Designing a minibinder against an SMI1-KNR4 protein

The target was the SMI1-KNR4 cell-wall protein from Thermoactinomycetaceae.

Target sequence: MKWRRKYPKLTVKEVKEKLKPLNQTFPPIFYEWMAEYHQAELEDWIEIETEVDDRVFHRVFSLEQMVNLHQDDVDNDEGFEKIYPFAWDGGKNNFCFDYRDPKRPWIIFMDTDYFISYNPEAAEKVCRTFEEFLAILNEQITP

Starting binder sequence: MPRKPTKEEIEIFHEMRREHRDLLREGNPTEEQFEAVARRLGRQLPPEFFPYVREIVEEALARR

Backbone model:
């Protein structure tokens, strides 16, 4: 599986500046990854196993989308203050950082189906760290 | 819009998805096998969530 679309690489400084409104420190490797892969799109879909199901990974959000989507969640619902979407399935569902317990962060999948409103209690755990998430991706994606 | 599901209701939906995924991984599941899972677990849900149960079944059928 290969990336079909990638945008010009940013600096880590630019990424940090754009994500500053989130008021959250992410792992250093995430800033490096977003500098290269912001807005990137795979040529097809891959599946990533959650504690619940096999879920689709397709695209990486822009920095502006990551900030705006988080703000929309916080503005419209309770409990999303520490849940930060960074990638998506090409439809309605997102991969997110979950910092609700800052000592025990997770990478999660959020399903946004109409009948189960976008709900922090429905988070599906993927893995503990962003490094582990990248290892999962790199098993299926070639540079 | 239905009310937000309880934690127990969310776990019923999650268990339904897990059982359907297990069926898909283990062989060539029939439509009735997906329906049987949905009926058994769905009995614990109020009727306002039945359209979502139908979506789960349809998603599983499409993944065969």
């Amino acid at each position: 599986m290969k990336w079909r679309r990638k945008y010009p690489k940013l600096t880590v400084k630019e990424v940090k500046e754009k994500l500053k409104p989130l008021n959250q420190t992410f792992p250093p490797i995430f800033y490096e990854w977003m500098a290269e892969y912001h807005q990137a799109e795979l040529e097809d879909w891959i599946e990533i196993e959650t504690e619940v199901d096999d879920r689709v990974f397709h695209r990486v959000f822009s920095l502006e989308q990551m900030v705006n989507l988080h703000q929309d969640d916080v503005d419209n619902d309770e409990g999303f203050e520490k849940i930060y979407p960074f990638a998506w399935d090409g439809g309605k569902n997102n991969f997110c950082f979950d910092y609700r317990d800052p000592k025990r962060p997770w990478i999660i999948f959020m399903d946004t189906d109409y009948f189960i409103s976008y709900n922090p209690e429905a988070a599906e755990k993927v893995c503990r760290t962003f490094e582990e998430f990248l290892a999962i991706l790199n098993e299926q994606i070639t540079p | 819009m239905p009310r937000k599901p309880t934690k127990e209701e969310i776990e019923i939906f999650h268990e339904m998805r897990r059982e359907h995924r297990d069926l898909l991984r283990e062989g060539n599941p029939t439509e009735e096998q997906f329906e049987a899972v949905a009926r058994r677990l769905g009995r614990q849900l109020p009727p306002e969530f039945f359209p979502y149960v139908r979506e789960i079944v349809e998603e599983a059928l499409a993944r065969r």

Every structure and effect described here was predicted by computation, not measured.

1. The first variant carried K7V in the binder's first helix, where the lysine only grazed target E121. This substitution was expected to hurt badly, and no reliable bound structure emerged. So faint a contact hardly explained that result, although valine's poor fit to helices may have contributed.

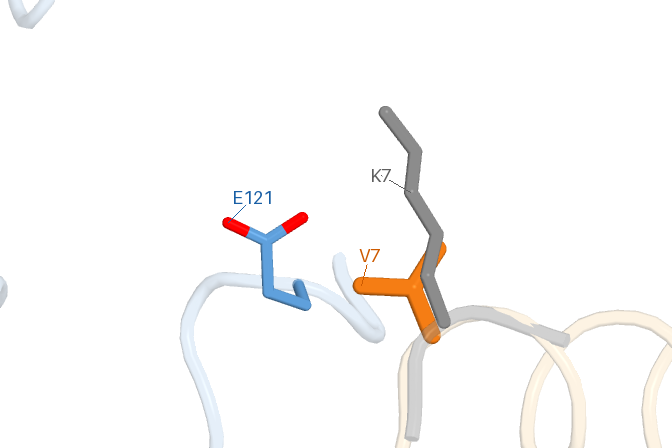
K7V overlaid on the earlier pose, with the old side chain gray, the new one orange and target E121 blue. Here and below, any dashes link polar atoms that lie close in one sampled model; the text goes by what most predictions agree on, which may be fewer bonds.

2. I56L changed a third-helix residue that had no lasting contact with the target. It was expected to help, and this variant became the running best. L56 brushed target Y114, while binder E55 gained packing and a backbone hydrogen bond with Y114 and lost its unfavorable approach to target D113. Leucine may have acted indirectly, by settling the helix.

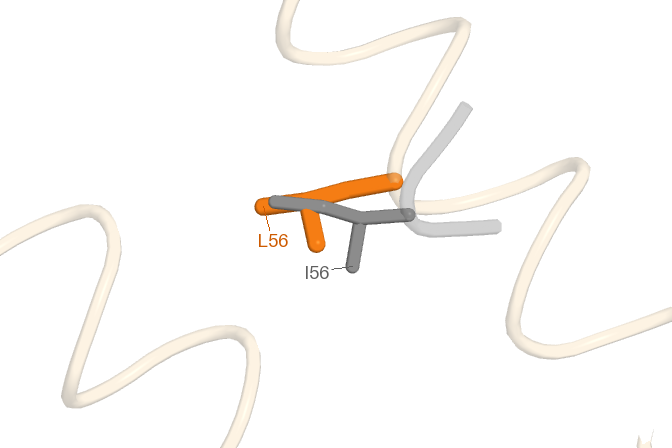
I56L, with no target residue near enough to draw.

3. F49L replaced a third-helix ring that rested against target I116. Little change was expected, so the running best stayed. L49 lay against target F115 instead, and binder E55 lost its hydrogen bond to target Y114. One hydrophobic contact apparently stood in for another.

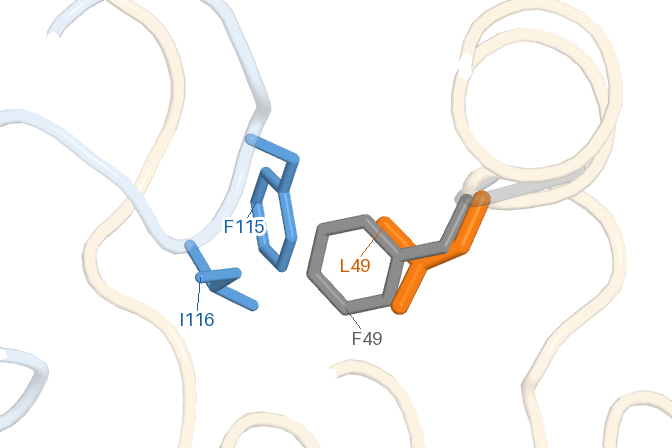
F49L beside target F115 and I116.

4. P5Y, R18P and E55I came together. In the binder, loop residue P5 had covered target F115 and I116, R18 had hydrogen-bonded to the target E51 backbone, and E55 had engaged target Y114. The combination was expected to hurt severely. The binder could not be placed reliably; proline may have disrupted the first helix, but its effect was not isolated.

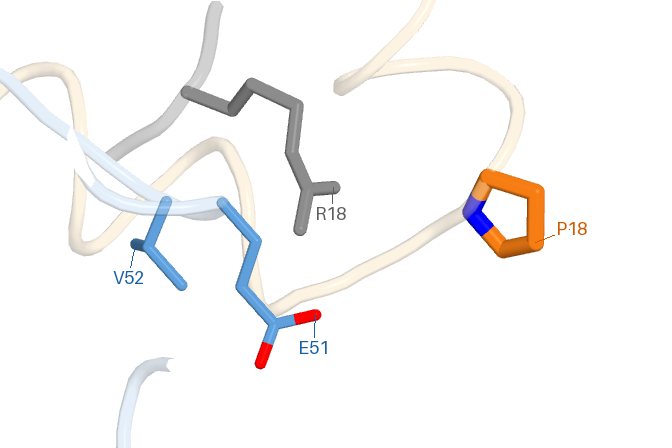
R18P overlaid on the earlier pose, near target E51 and V52.

5. R3K, I10V and L56I altered a loop arginine grazing target F115, a first-helix isoleucine against target E121 and A122, and the leucine near target Y114. Together they were expected to hurt greatly. K3 had no steady partner, V10 kept only A122, and I56 met Y114, while binder E55 lost its hydrogen bond. Reversing I56L and shrinking residue 10 could both have contributed.

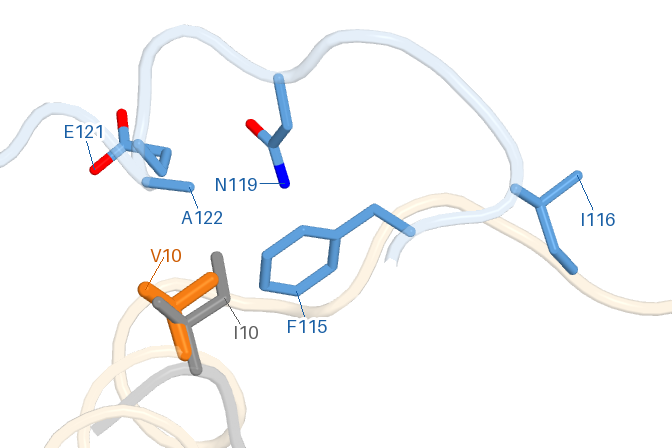
I10V among target F115, I116, N119, E121 and A122.

6. M1L, P5I and R25Y were combined. Binder M1 had skimmed target F115, P5 had covered target F115 and I116, and first-helix R25 had formed salt bridges with target E49 and D54. The set was expected to hurt badly, leaving the binding geometry uncertain. Losing the charge that paired with two acids was a plausible cause, though the loop changed too.

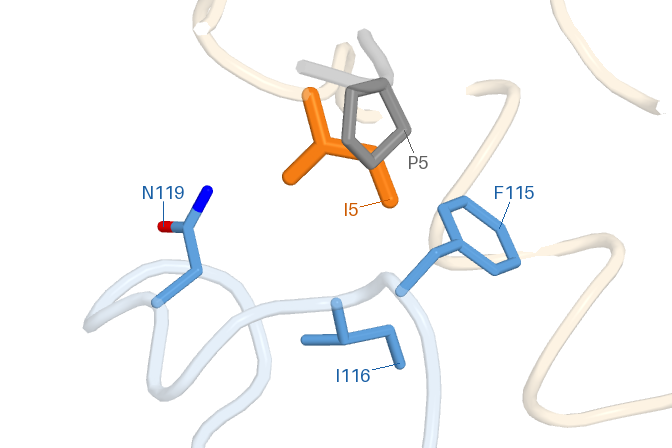
P5I near target F115, I116 and N119.

7. E55R reversed the charge of the third-helix residue that leaned on target Y114 and shared a backbone hydrogen bond with it. This was expected neither to help nor to hurt, and it was not kept. The arginine still lay against Y114, suggesting that charge mattered little here.

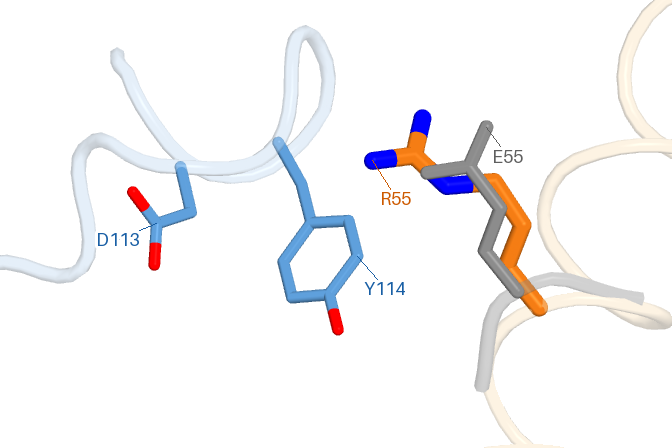
E55R beside target D113 and Y114.

8. R18H replaced the first-helix arginine that hydrogen-bonded to the backbone of target E51. Even alone, it was expected to hurt severely, and no dependable complex was found. The shorter, mostly neutral histidine probably could not match arginine's reach or its attraction to this acidic loop.

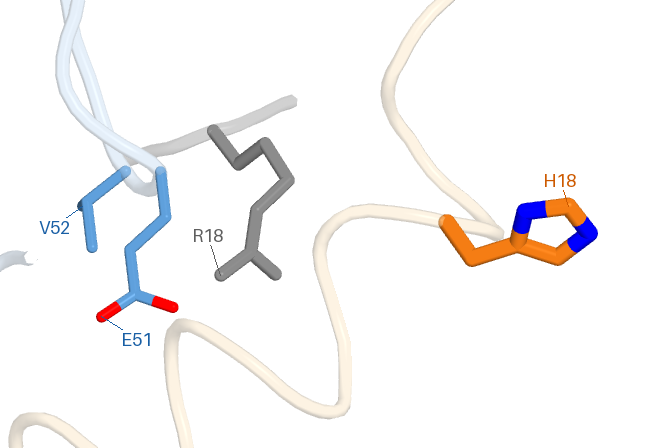
R18H overlaid on the earlier pose, near target E51 and V52.

9. This variant carried P5K, R17L and R25L. Binder P5 had covered target F115 and I116, while R17 had formed salt bridges with target D53 and D111, and R25 with target E49 and D54. The substitutions were expected to hurt greatly. No convincing placement remained, plausibly because leucines could not pair with those acids, though the added lysine may also have mattered.

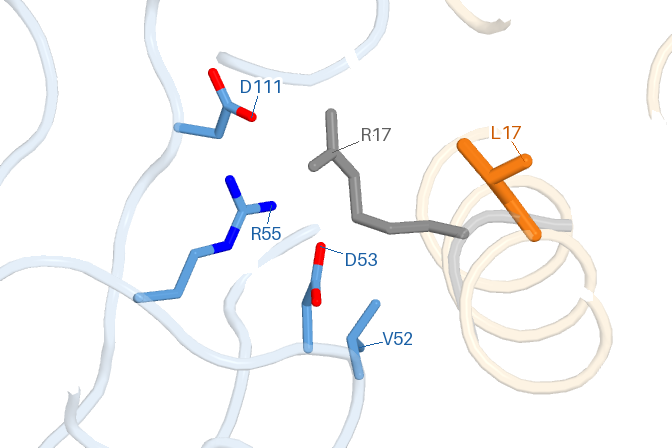
R17L overlaid on the earlier pose, near target V52, D53, R55 and D111.

10. R63A shortened a third-helix residue that formed a salt bridge with target D53. That single substitution was expected to hurt badly, and the binder's position became uncertain. The bridge probably helped anchor this end of the helix.

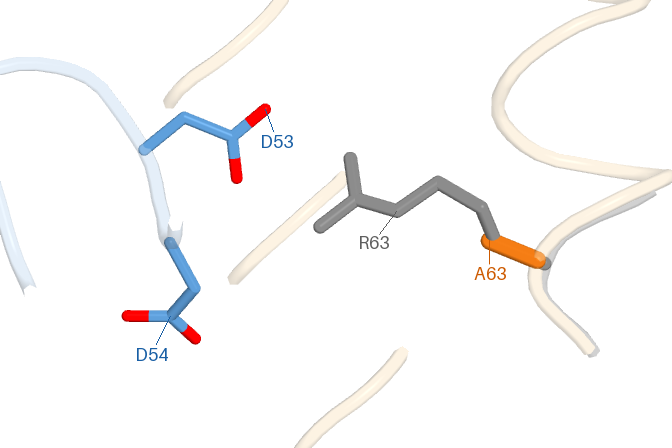
R63A overlaid on the earlier pose, near target D53 and D54.

11. I10F, L56Q and R63K changed residues that had, respectively, rested on target E121 and A122, grazed target Y114 and paired with target D53. The trio was expected to hurt severely. F10 spread across target Y114, F115, N119, E121 and A122, Q56 had no steady partner, and K63 kept the salt bridge. Binder F13 shifted from target I116 to F115. The new ring may have disturbed nearby packing, but the contacts identified no single cause.

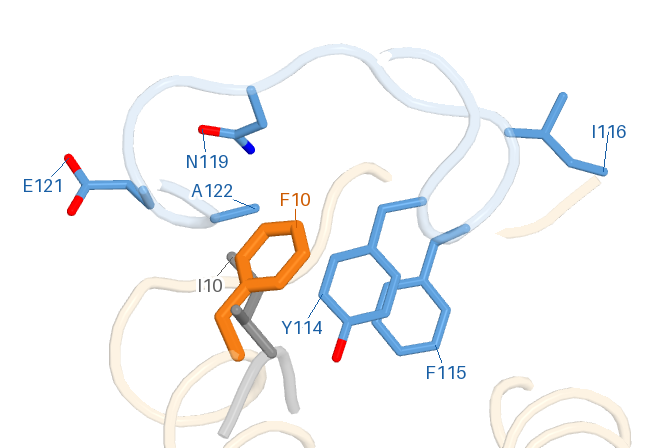
I10F among target Y114, F115, I116, N119, E121 and A122.

12. R25Y, E59N and R63F replaced three charged binder residues. R25 had paired with target E49 and D54, and R63 with target D53, while E59 had sat near the like charge of D53. This variant was expected to hurt greatly and gave no trustworthy bound arrangement. Any relief of repulsion was probably outweighed by losing both arginines.

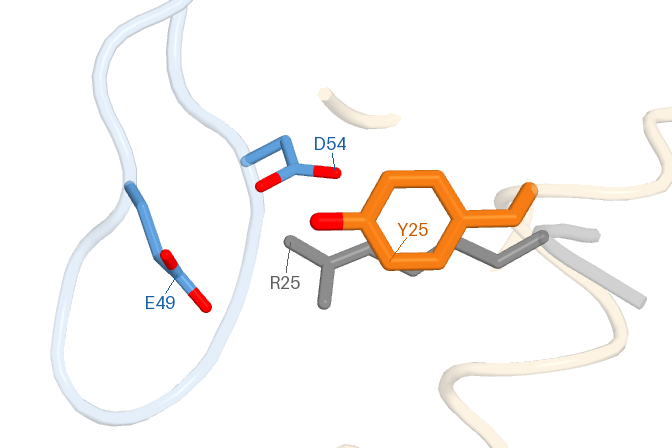
R25Y overlaid on the earlier pose, near target E49 and D54.

13. R25A, E55A and E59S trimmed the side chains facing target E49 and D54, Y114, and D53, respectively. Jointly, they were expected to hurt badly. A25 and S59 made no steady contacts, A55 met target F115, and the binder's opening loop lost some hydrophobic packing. The missing R25 salt bridges were a likely, but not isolated, cause.

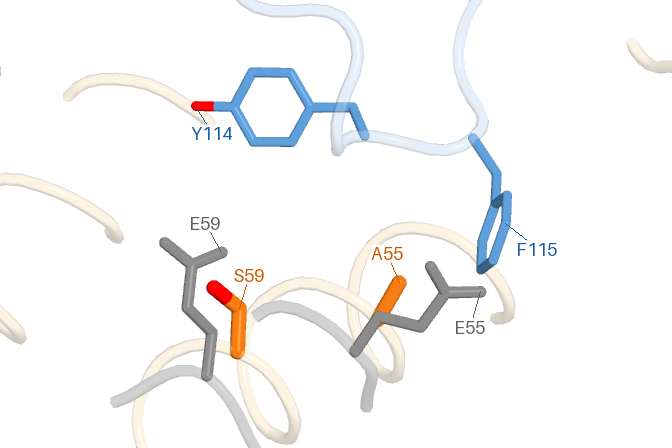
E55A and E59S with target Y114 and F115.

14. P2G, R17G and E55Y came next. Binder P2 had rested on target F115, R17 had lain along target V52 while pairing with D53 and D111, and E55 had engaged target Y114. The changes were expected to hurt severely. G2 and Y55 lacked steady partners, and G17 only skimmed V52 and D53. Lost salt bridges and glycine's flexibility may both have been costly.

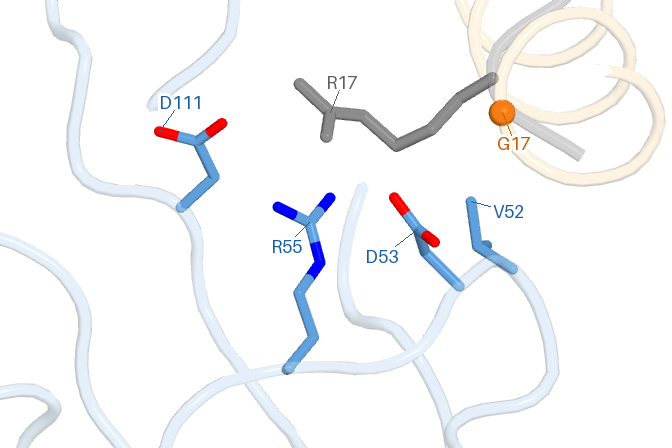
R17G near target V52, D53, R55 and D111.

15. R3L, K7R and R25L altered two residues in light contact with target F115 and E121, plus the arginine bridging target E49 and D54. The combination was expected to hurt greatly, with no reliable complex emerging. Removing R25 was again a plausible reason, although position 7 had also been sensitive.

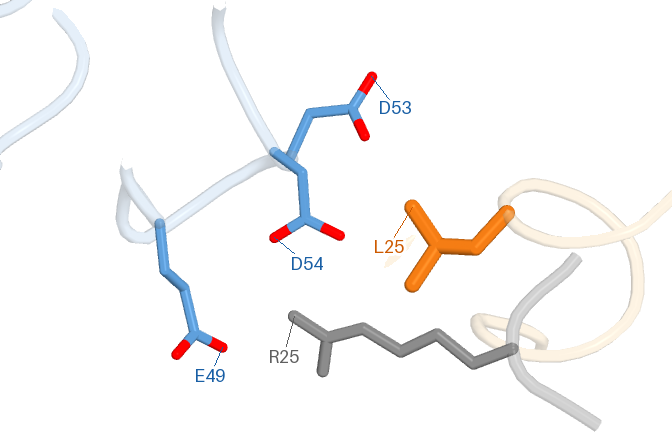
R25L overlaid on the earlier pose, near target E49, D53 and D54.

16. P5A, E26A and F49L were combined. Binder P5 had covered target F115 and I116, first-helix E26 had no steady partner, and F49 had rested on target I116. The set was expected to help, and it became the running best. A5 made a backbone hydrogen bond to target N119, A26 stayed out of contact, and L49 grazed I116; binder P2 and E55 lost their hold on target F115 and Y114. Since F49L alone had changed little, the gain may have involved a freer loop or less negative charge near an acidic target.

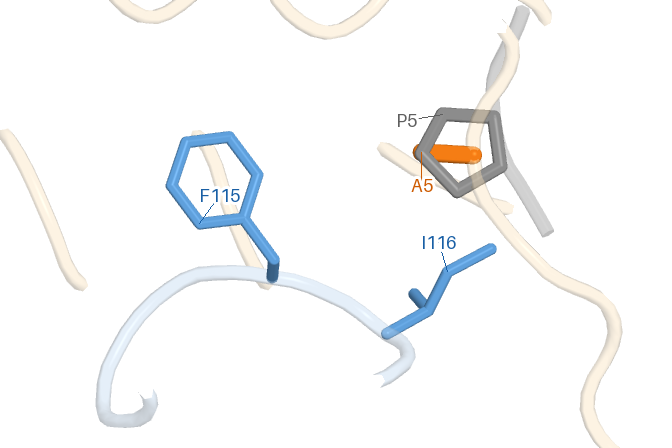
P5A beside target F115 and I116.

17. E55R was tried on the new running best, where the glutamate only brushed target D113. It was expected to make little difference and was not kept. The arginine hydrogen-bonded to the D113 backbone and lay against target Y114, which suggested that extra contacts here added little.

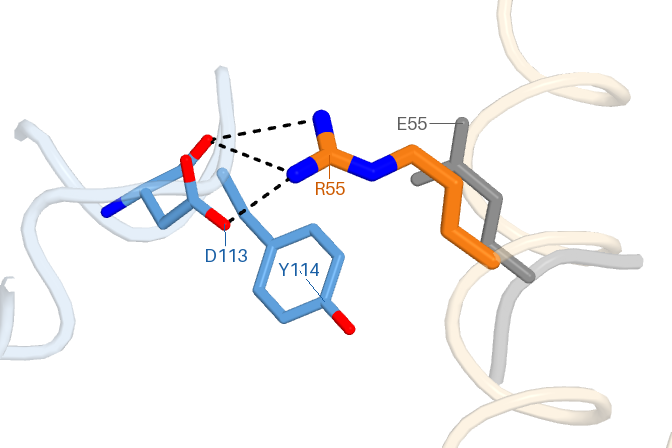
E55R with target D113 and Y114.

The overall best was variant 16, which carried P5A, E26A, F49L and I56L. Relative to the start, these substitutions were expected to help greatly, and the interface was predicted with confidence.

Final binder sequence: MPRKATKEEIEIFHEMRREHRDLLRAGNPTEEQFEAVARRLGRQLPPELFPYVRELVEEALARR

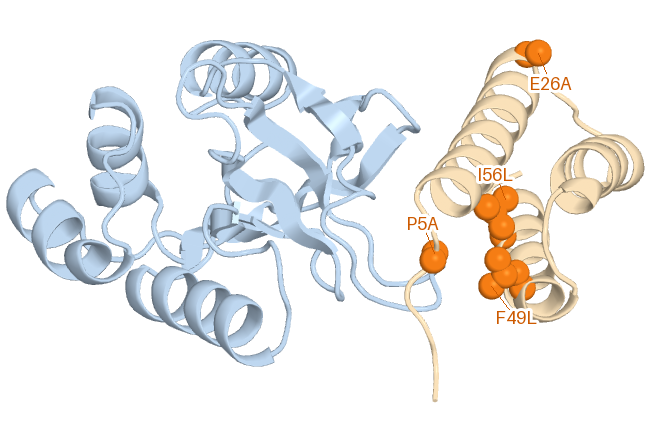
The final complex, with the target pale blue, the binder pale orange and side chains that differ from the start as orange spheres.

Overall, the predictions favored arginines facing the target's acidic surface: binder R17 with target D53 and D111, R18 with the E51 backbone, R21 with E49, R25 with E49 and D54, and R63 with D53. Single substitutions supported R18 and R63. R17 and R25 were changed only alongside other residues, and R21 was never varied.

Beside these charges, the favored design placed binder F13 and Y52 on the target's hydrophobic F115 and I116 patch, I10 and H14 against target A122, and K4 against target D77. The predictions preferred leucine to isoleucine at binder position 56 and favored alanines at 5 and 26 as part of a set. They tolerated leucine or phenylalanine at 49 and either glutamate or arginine at 55. They disfavored valine at 7, the combinations that resized I10, and every variant that removed one of the acid-facing arginines.